Scientist: The target is a tyrosine specific protein phosphatases domain-containing protein from the Terrabacteria group.

Its sequence is: MKISWIEPDLLAASGIPLDAKDMHSLYQQGIRVLLSLTEQPLFTQREITPALLTDLDMAYFHVPVPDQHPPTSDQAHAISQIVAQATAKKRPLLIHCHAGVGRTGTILHLYYLERGYTFEEAKAQIRRTRVQCILLSEEQLAFVRGFEK

The starting minibinder is: NKYSPETKKALRKLLKIEEKYAKKFEKLLKKGQKKGDWDEYEREFKKLVKEQEKEIKKLLKNSPPEVRKEVIRGRRMFSPPQLAERLQ

In silico complex, binder last:
Amino acid sequence: MKISWIEPDLLAASGIPLDAKDMHSLYQQGIRVLLSLTEQPLFTQREITPALLTDLDMAYFHVPVPDQHPPTSDQAHAISQIVAQATAKKRPLLIHCHAGVGRTGTILHLYYLERGYTFEEAKAQIRRTRVQCILLSEEQLAFVRGFEK
Amino acid sequence: NKYSPETKKALRKLLKIEEKYAKKFEKLLKKGQKKGDWDEYEREFKKLVKEQEKEIKKLLKNSPPEVRKEVIRGRRMFSPPQLAERLQ
């Protein structure tokens, strides 16, 4: 399956993996940690099971964010900790939602803001790596703007 | 799809196992959002996988061979909602 490397060999973004073939593709591309933002975990997908993830040596995290909504502040903190720990363990992390656009785009904006980027700098950086990762709703935009000091 | 009555019974037991562990994984996933101990979380995840695999193996040992087609090599051909639909 197709993924976008946001930070080479460290952080990637995509839409939802559909089946076991997609999971094997993610493994072959170097992904070892998954963070699902979808309302349901990946285990509702055909052929994707906890056993498959264990067989692929993948750690799995699920932070459900309603479609076209921002995360809560608590969810944003949880995501930040997951990203930091994956980085510390040098395990490449994939963040995904359904299309890899709005919810994933919201999280990527927060990722760069947390690292000292201005909103415009974060937007520009994301456009260079995954142009479709945008803020789809006013609620997502407001949350990201409020995160910016 | 035309399953024998014996096969339907075994698949309903499989679905119950899947539902039981889905609830256990749901609790574990919520724990993973809040807990800072990544290594413990991964150990618990792997342990839960082994427990589910053991129950599935026990079911398959006492089930018609066609049930194995739904659980090929640790994967399933249908999601739990899809399987429940096929058994109605």

Colleague: Every structure and binding outcome here comes from computation rather than experiment.

Scientist: Does glutamate in place of the binder's Asp39 improve binding over the starting design?

Colleague: No, predicted binding is on a par. Either acid forms a salt bridge from helix 2 to target Lys89, so the extra length seems to add nothing. The starting design remains the parent, our best so far.

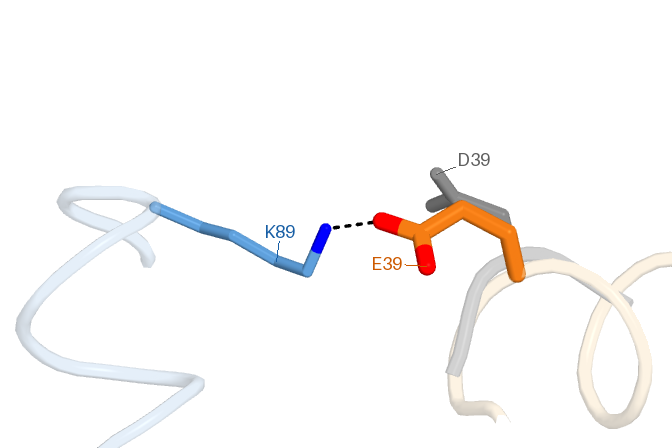
Glutamate in place of Asp39 near target Lys89, with the old side chain gray, the new one orange and target residues blue. Dashes in these pictures mark polar contacts in a single prediction; some don't hold up in repeat predictions, and the text doesn't count them.

Scientist: With methionine in place of Leu29, tryptophan in place of Phe45 and lysine in place of Arg76, does the binder hold on any differently?

Colleague: Yes, it is predicted to hold on better, and this mutant becomes the parent. On helix 2, Trp45 keeps the packing against target Phe43 and Pro50, reaches Tyr60, and hydrogen-bonds to Thr54 and the Pro50 backbone. On helix 1, Met29 retains target Phe43 and Tyr60 but loses Pro41 and His62. Position 76, on helix 3, only grazes the target either way. The larger ring with its NH donor plausibly helps, but the replacements arrive together, so none can take the credit.

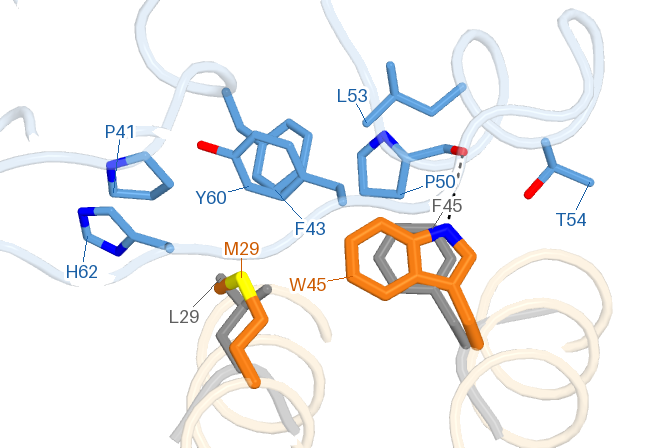
Tryptophan in place of Phe45 and methionine in place of Leu29, with target Phe43, Pro50, Thr54 and Tyr60.

Scientist: Tell me whether glutamine in place of Lys46 leaves the binder better or worse than the parent.

Colleague: Far worse, by prediction. Both residues merely brush target Thr54 from helix 2, and the binder even gains some packing elsewhere, so the contacts don't explain the drop.

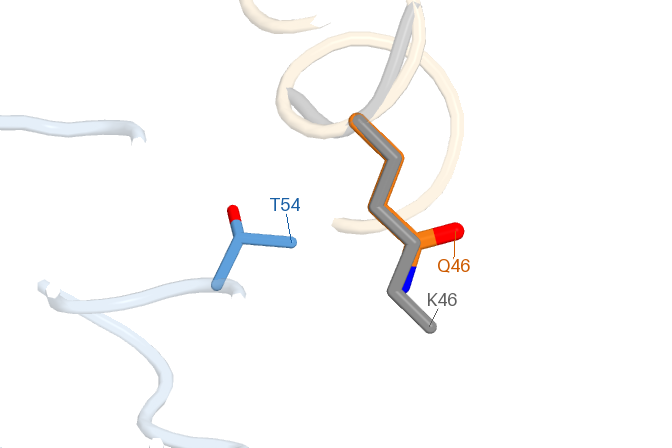
Glutamine in place of Lys46, beside target Thr54.

Scientist: Does isoleucine in place of the binder's Trp45 tend to improve or spoil binding?

Colleague: It spoils predicted binding badly. Tryptophan lies against target Phe43, Pro50 and Tyr60, whereas this mutant cannot be placed reliably on the target. A smaller, branched side chain probably cannot cover that surface, and it offers no hydrogen bond.

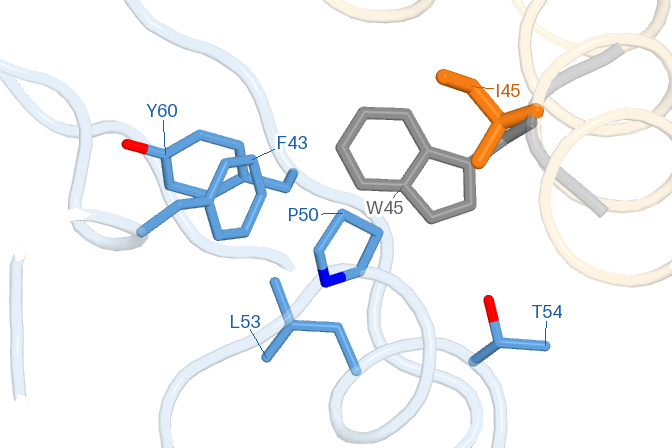
Isoleucine in place of Trp45, with target Phe43, Pro50, Thr54 and Tyr60.

Scientist: How would you categorise valine in place of the binder's Tyr41?

Colleague: As strongly affinity-reducing in the predictions. From helix 2, tyrosine rests against target Phe61 and hydrogen-bonds to the backbone of target Tyr60. Valine makes no lasting contact, the binder shifts, and its Glu42 leaves target Ala59. Valine is probably too short to span the gap.

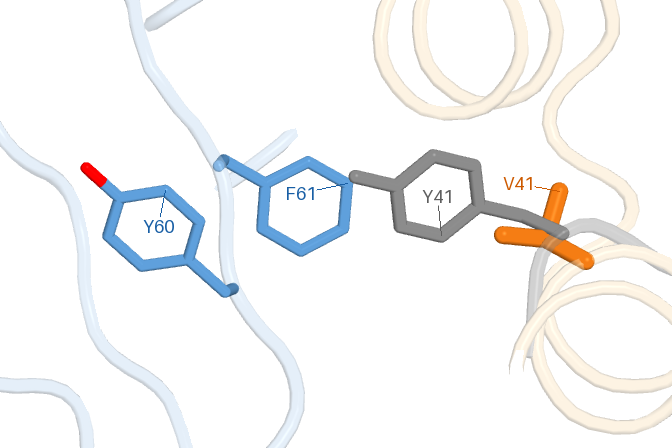
Valine in place of Tyr41, with target Tyr60 and Phe61.

Scientist: Does a binder with arginine in place of Gln33, arginine in place of Asp39 and threonine in place of Val49 improve on the parent?

Colleague: No, predicted binding declines sharply. In the parent, Gln33 hydrogen-bonds to the backbone of target His62, Asp39 pairs with target Lys89, and Val49 rests on target Pro50 and Ala51. Arg39 might repel that lysine, but the mutant has no dependable modelled arrangement, and any of the replacements could be responsible.

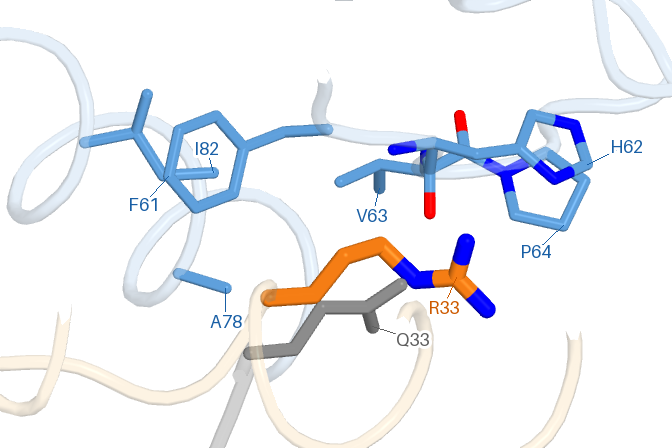
Arginine in place of Gln33, laid onto the parent's pose near target Phe61, His62 and Val63.

Scientist: If we put threonine in place of Tyr41, does the binder hold on any differently?

Colleague: Yes, it is predicted to lose much of its hold. Like valine, threonine gives up the contacts with target Tyr60 and Phe61, and binder Glu42 again leaves target Ala59. A hydroxyl alone seems insufficient without the ring's reach and flat surface.

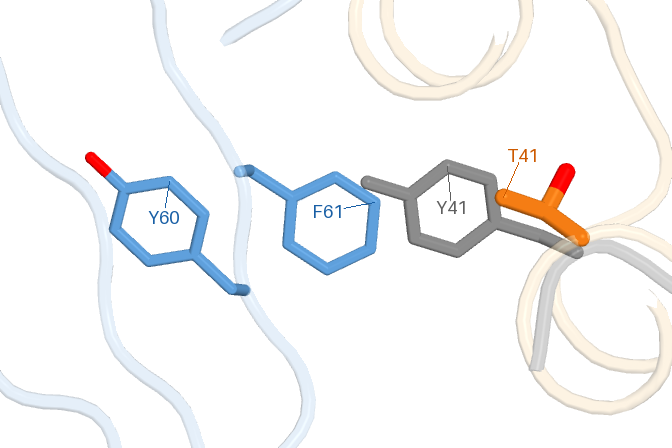
Threonine in place of Tyr41, with target Tyr60 and Phe61.

Scientist: Is the binder better or worse with tyrosine in place of Gln33?

Colleague: Neither; computed binding looks about equal, so the parent stays. This helix 1 position keeps its packing against target Val63, loses the hydrogen bond to the His62 backbone and gains contact with Ala78. The added packing may offset the lost bond.

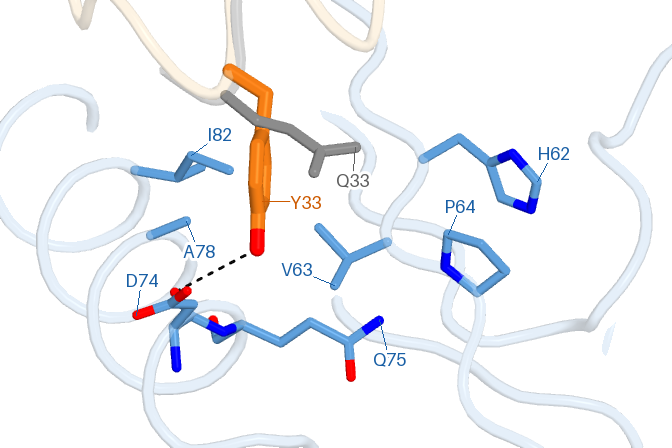
Tyrosine in place of Gln33, with target His62, Val63 and Ala78.

Scientist: Would methionine in place of the binder's Trp45 improve or spoil binding?

Colleague: It is expected to spoil it severely. As with isoleucine, no trustworthy bound arrangement emerges. Being hydrophobic is apparently not enough here: a flexible chain seems a poor substitute for a broad ring against target Phe43, Pro50 and Tyr60.

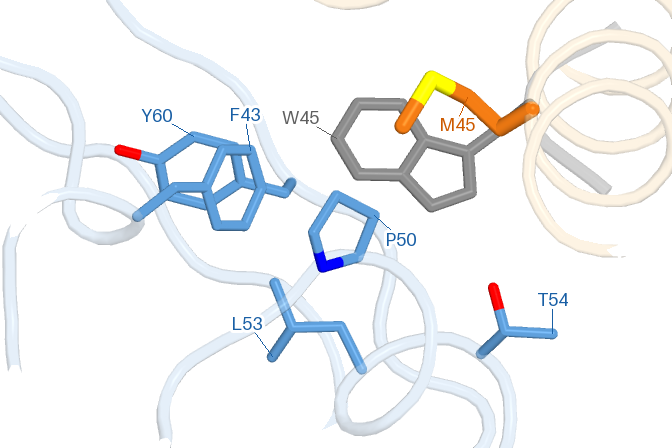
Methionine in place of Trp45, with target Phe43, Pro50, Thr54 and Tyr60.

Scientist: Categorise the mutant with leucine in place of Phe25, histidine in place of Lys46 and histidine in place of Lys76.

Colleague: Strongly affinity-reducing, as modelled. Leu25, on helix 1, still lies against target Pro50, while His46 and His76 only skim the target, as the lysines do. Such similar contacts don't account for the loss, and no single replacement can be blamed.

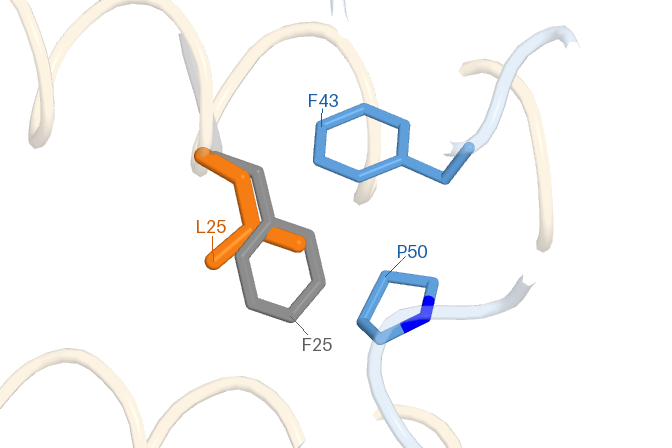
Leucine in place of Phe25, with target Phe43 and Pro50.

Scientist: Does the binder improve with isoleucine in place of Tyr41, arginine in place of Val49 and aspartate in place of Glu53?

Colleague: No, predicted binding falls steeply, and the mutant's placement is uncertain. These helix 2 replacements remove the ring that meets target Phe61, put a long, charged side chain where valine meets target Pro50 and Ala51, and shorten an acid that grazes Ala51. Losing tyrosine is costly in the single mutants, but its share here is unknown.

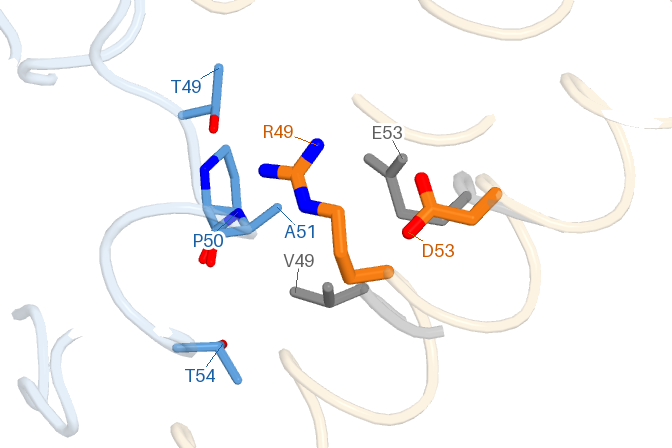
Arginine in place of Val49 and aspartate in place of Glu53, laid onto the parent's pose near target Pro50, Ala51 and Thr54.

Scientist: Does alanine in place of Phe25 change the binder's hold?

Colleague: Yes, its predicted hold is far weaker. Phenylalanine lies against target Pro50, while alanine makes no consistent contact. Aromatic rings often pack well against proline, and a methyl group probably cannot reach it.

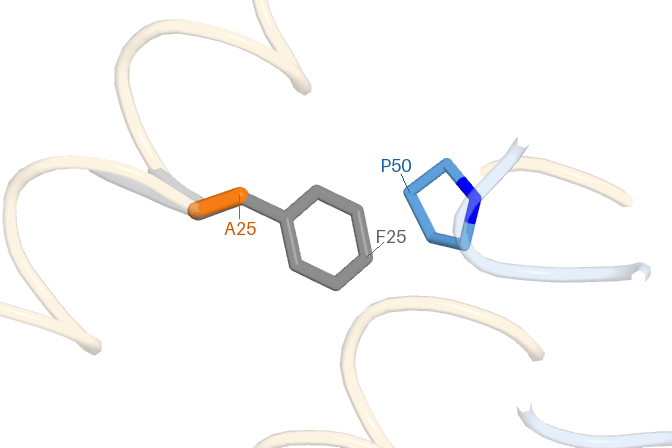
Alanine in place of Phe25, near target Pro50.

Scientist: Tell me whether phenylalanine in place of Gly32 leaves the binder better or worse than the parent.

Colleague: Better, by prediction, and this mutant becomes the parent. Glycine has no stable contact from this spot on helix 1, whereas the new ring settles against target Phe61 and Ile82, probably burying more hydrophobic surface. Binder Met29 moves from target Tyr60 to Phe61, binder Gln33 reaches target Ala78, and binder Trp38 regains target Ile82. The gain comes despite lost hydrogen bonds to target His62 and Thr54.

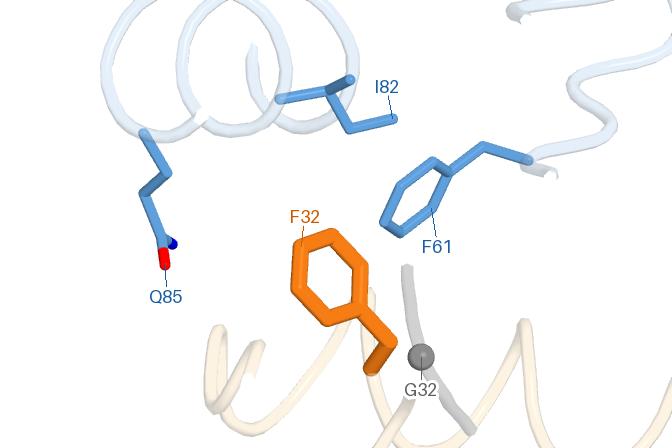
Phenylalanine in place of Gly32, with target Phe61, Ile82 and Gln85.

Scientist: Does arginine in place of the binder's Phe32 tend to improve or spoil binding?

Colleague: It spoils computed binding by a wide margin. Arginine still touches target Phe61 and adds a hydrogen bond to Gln85, but loses Ile82. The neighbouring packing gains disappear too, while the hydrogen bonds to target His62 and Thr54 return. This patch seems to reward nonpolar packing more than added polar bonds.

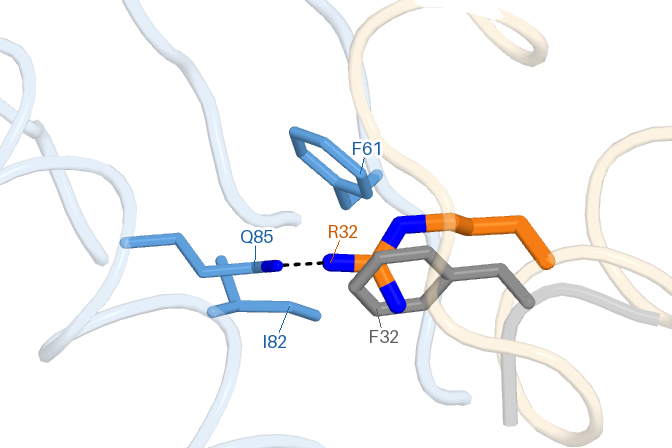
Arginine in place of Phe32, with target Phe61, Ile82 and Gln85.

Scientist: How would you categorise the mutant with phenylalanine in place of Val49, tryptophan in place of Phe78 and threonine in place of Ser79?

Colleague: As greatly reducing predicted affinity. Phe49 meets target Pro50 and Ala51, as valine does. In the binder's loop, position 78 loses its faint touch on target Arg46, and position 79 moves from target Gln45 and Arg46 to Thr44. Binder Phe25, Glu53 and Lys76 also lose contacts. The added bulk may displace them, though the replacements' effects cannot be separated.

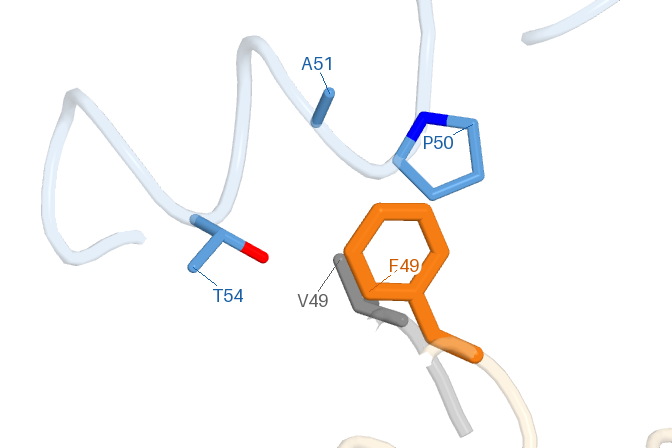
Phenylalanine in place of Val49, with target Pro50, Ala51 and Thr54.

Scientist: Compared with the parent, does leucine in place of Lys76 improve binding?

Colleague: No, predicted binding declines. In this parent, the backbone of Lys76 hydrogen-bonds to target Arg46, whereas leucine's backbone bonds to that of target Glu47. Losing a positive charge near that acid might matter, but the backbone contacts alone don't explain the result.

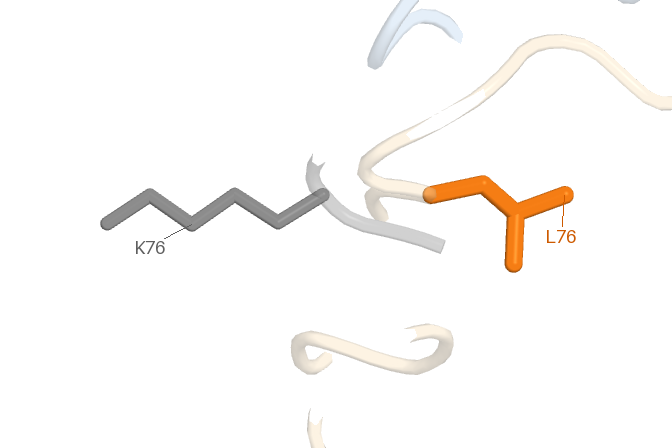
Leucine in place of Lys76, with the parent laid onto the new pose and no target residue close enough to draw.

Scientist: With asparagine in place of Gln52, lysine in place of Arg75 and leucine in place of Met77, does the binder hold on any differently?

Colleague: Yes, it is predicted to lose hold. On helix 2, position 52 stops grazing target Pro50. On helix 3, position 75 keeps a light touch on target Glu47 but loses Arg46 and Thr49, and position 77 brushes Arg46 either way. These marginal contacts point to no clear cause.

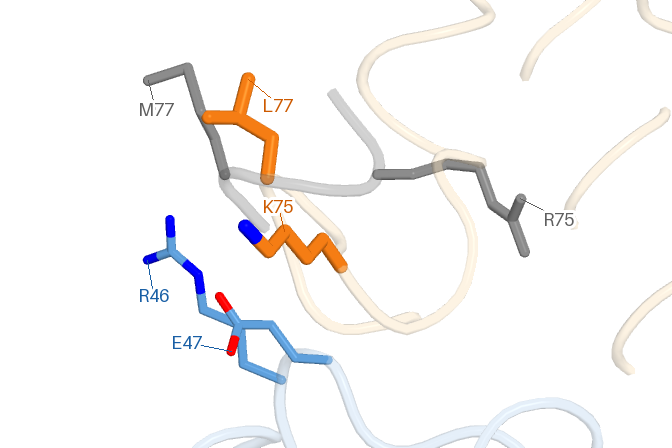
Lysine in place of Arg75 and leucine in place of Met77, with the parent laid onto the new pose near target Arg46 and Glu47.

Scientist: Which design comes out best overall?

Colleague: The one carrying Met29, Phe32, Trp45 and Lys76. It is predicted to bind far better than the start, and its interface is modelled with confidence.

Its sequence is: NKYSPETKKALRKLLKIEEKYAKKFEKLMKKFQKKGDWDEYEREWKKLVKEQEKEIKKLLKNSPPEVRKEVIRGRKMFSPPQLAERLQ

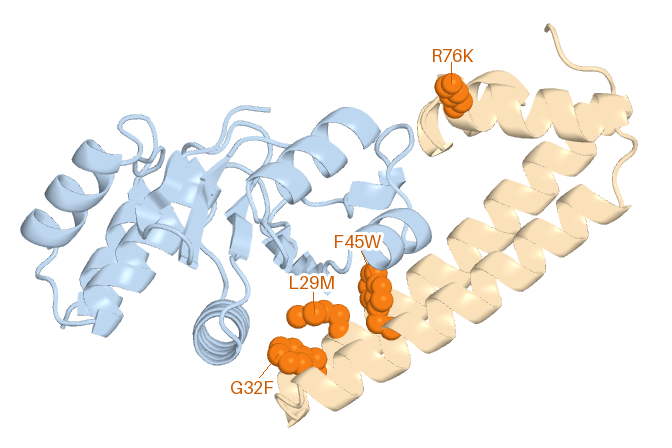
The whole final complex, with the target pale blue, the binder pale orange and side chains that differ from the start as orange spheres.

Scientist: What does this target want from a binder?

Colleague: The predictions favor aromatic side chains on helices 1 and 2, covering two largely hydrophobic patches. Around target Pro50, they favor the binder's Phe25 and Trp45, the latter also reaching target Phe43 and Tyr60. Around target Phe61 and Ile82, they favor the binder's Phe32, with its Tyr41 resting on Phe61 and hydrogen-bonding to the target backbone. The binder's Met29, Trp38 and Val49 add nonpolar packing, and its Asp39 and Glu42 pair with target Lys89 and Arg91, though Trp38 and Glu42 are never varied.

The predictions tolerate glutamate at binder position 39 and tyrosine at 33. They argue against smaller, nonaromatic side chains at 25, 41 and 45, and against arginine at 32. They also favor keeping the binder's Lys46 and Lys76, so a side chain with little visible contact is not necessarily free to change.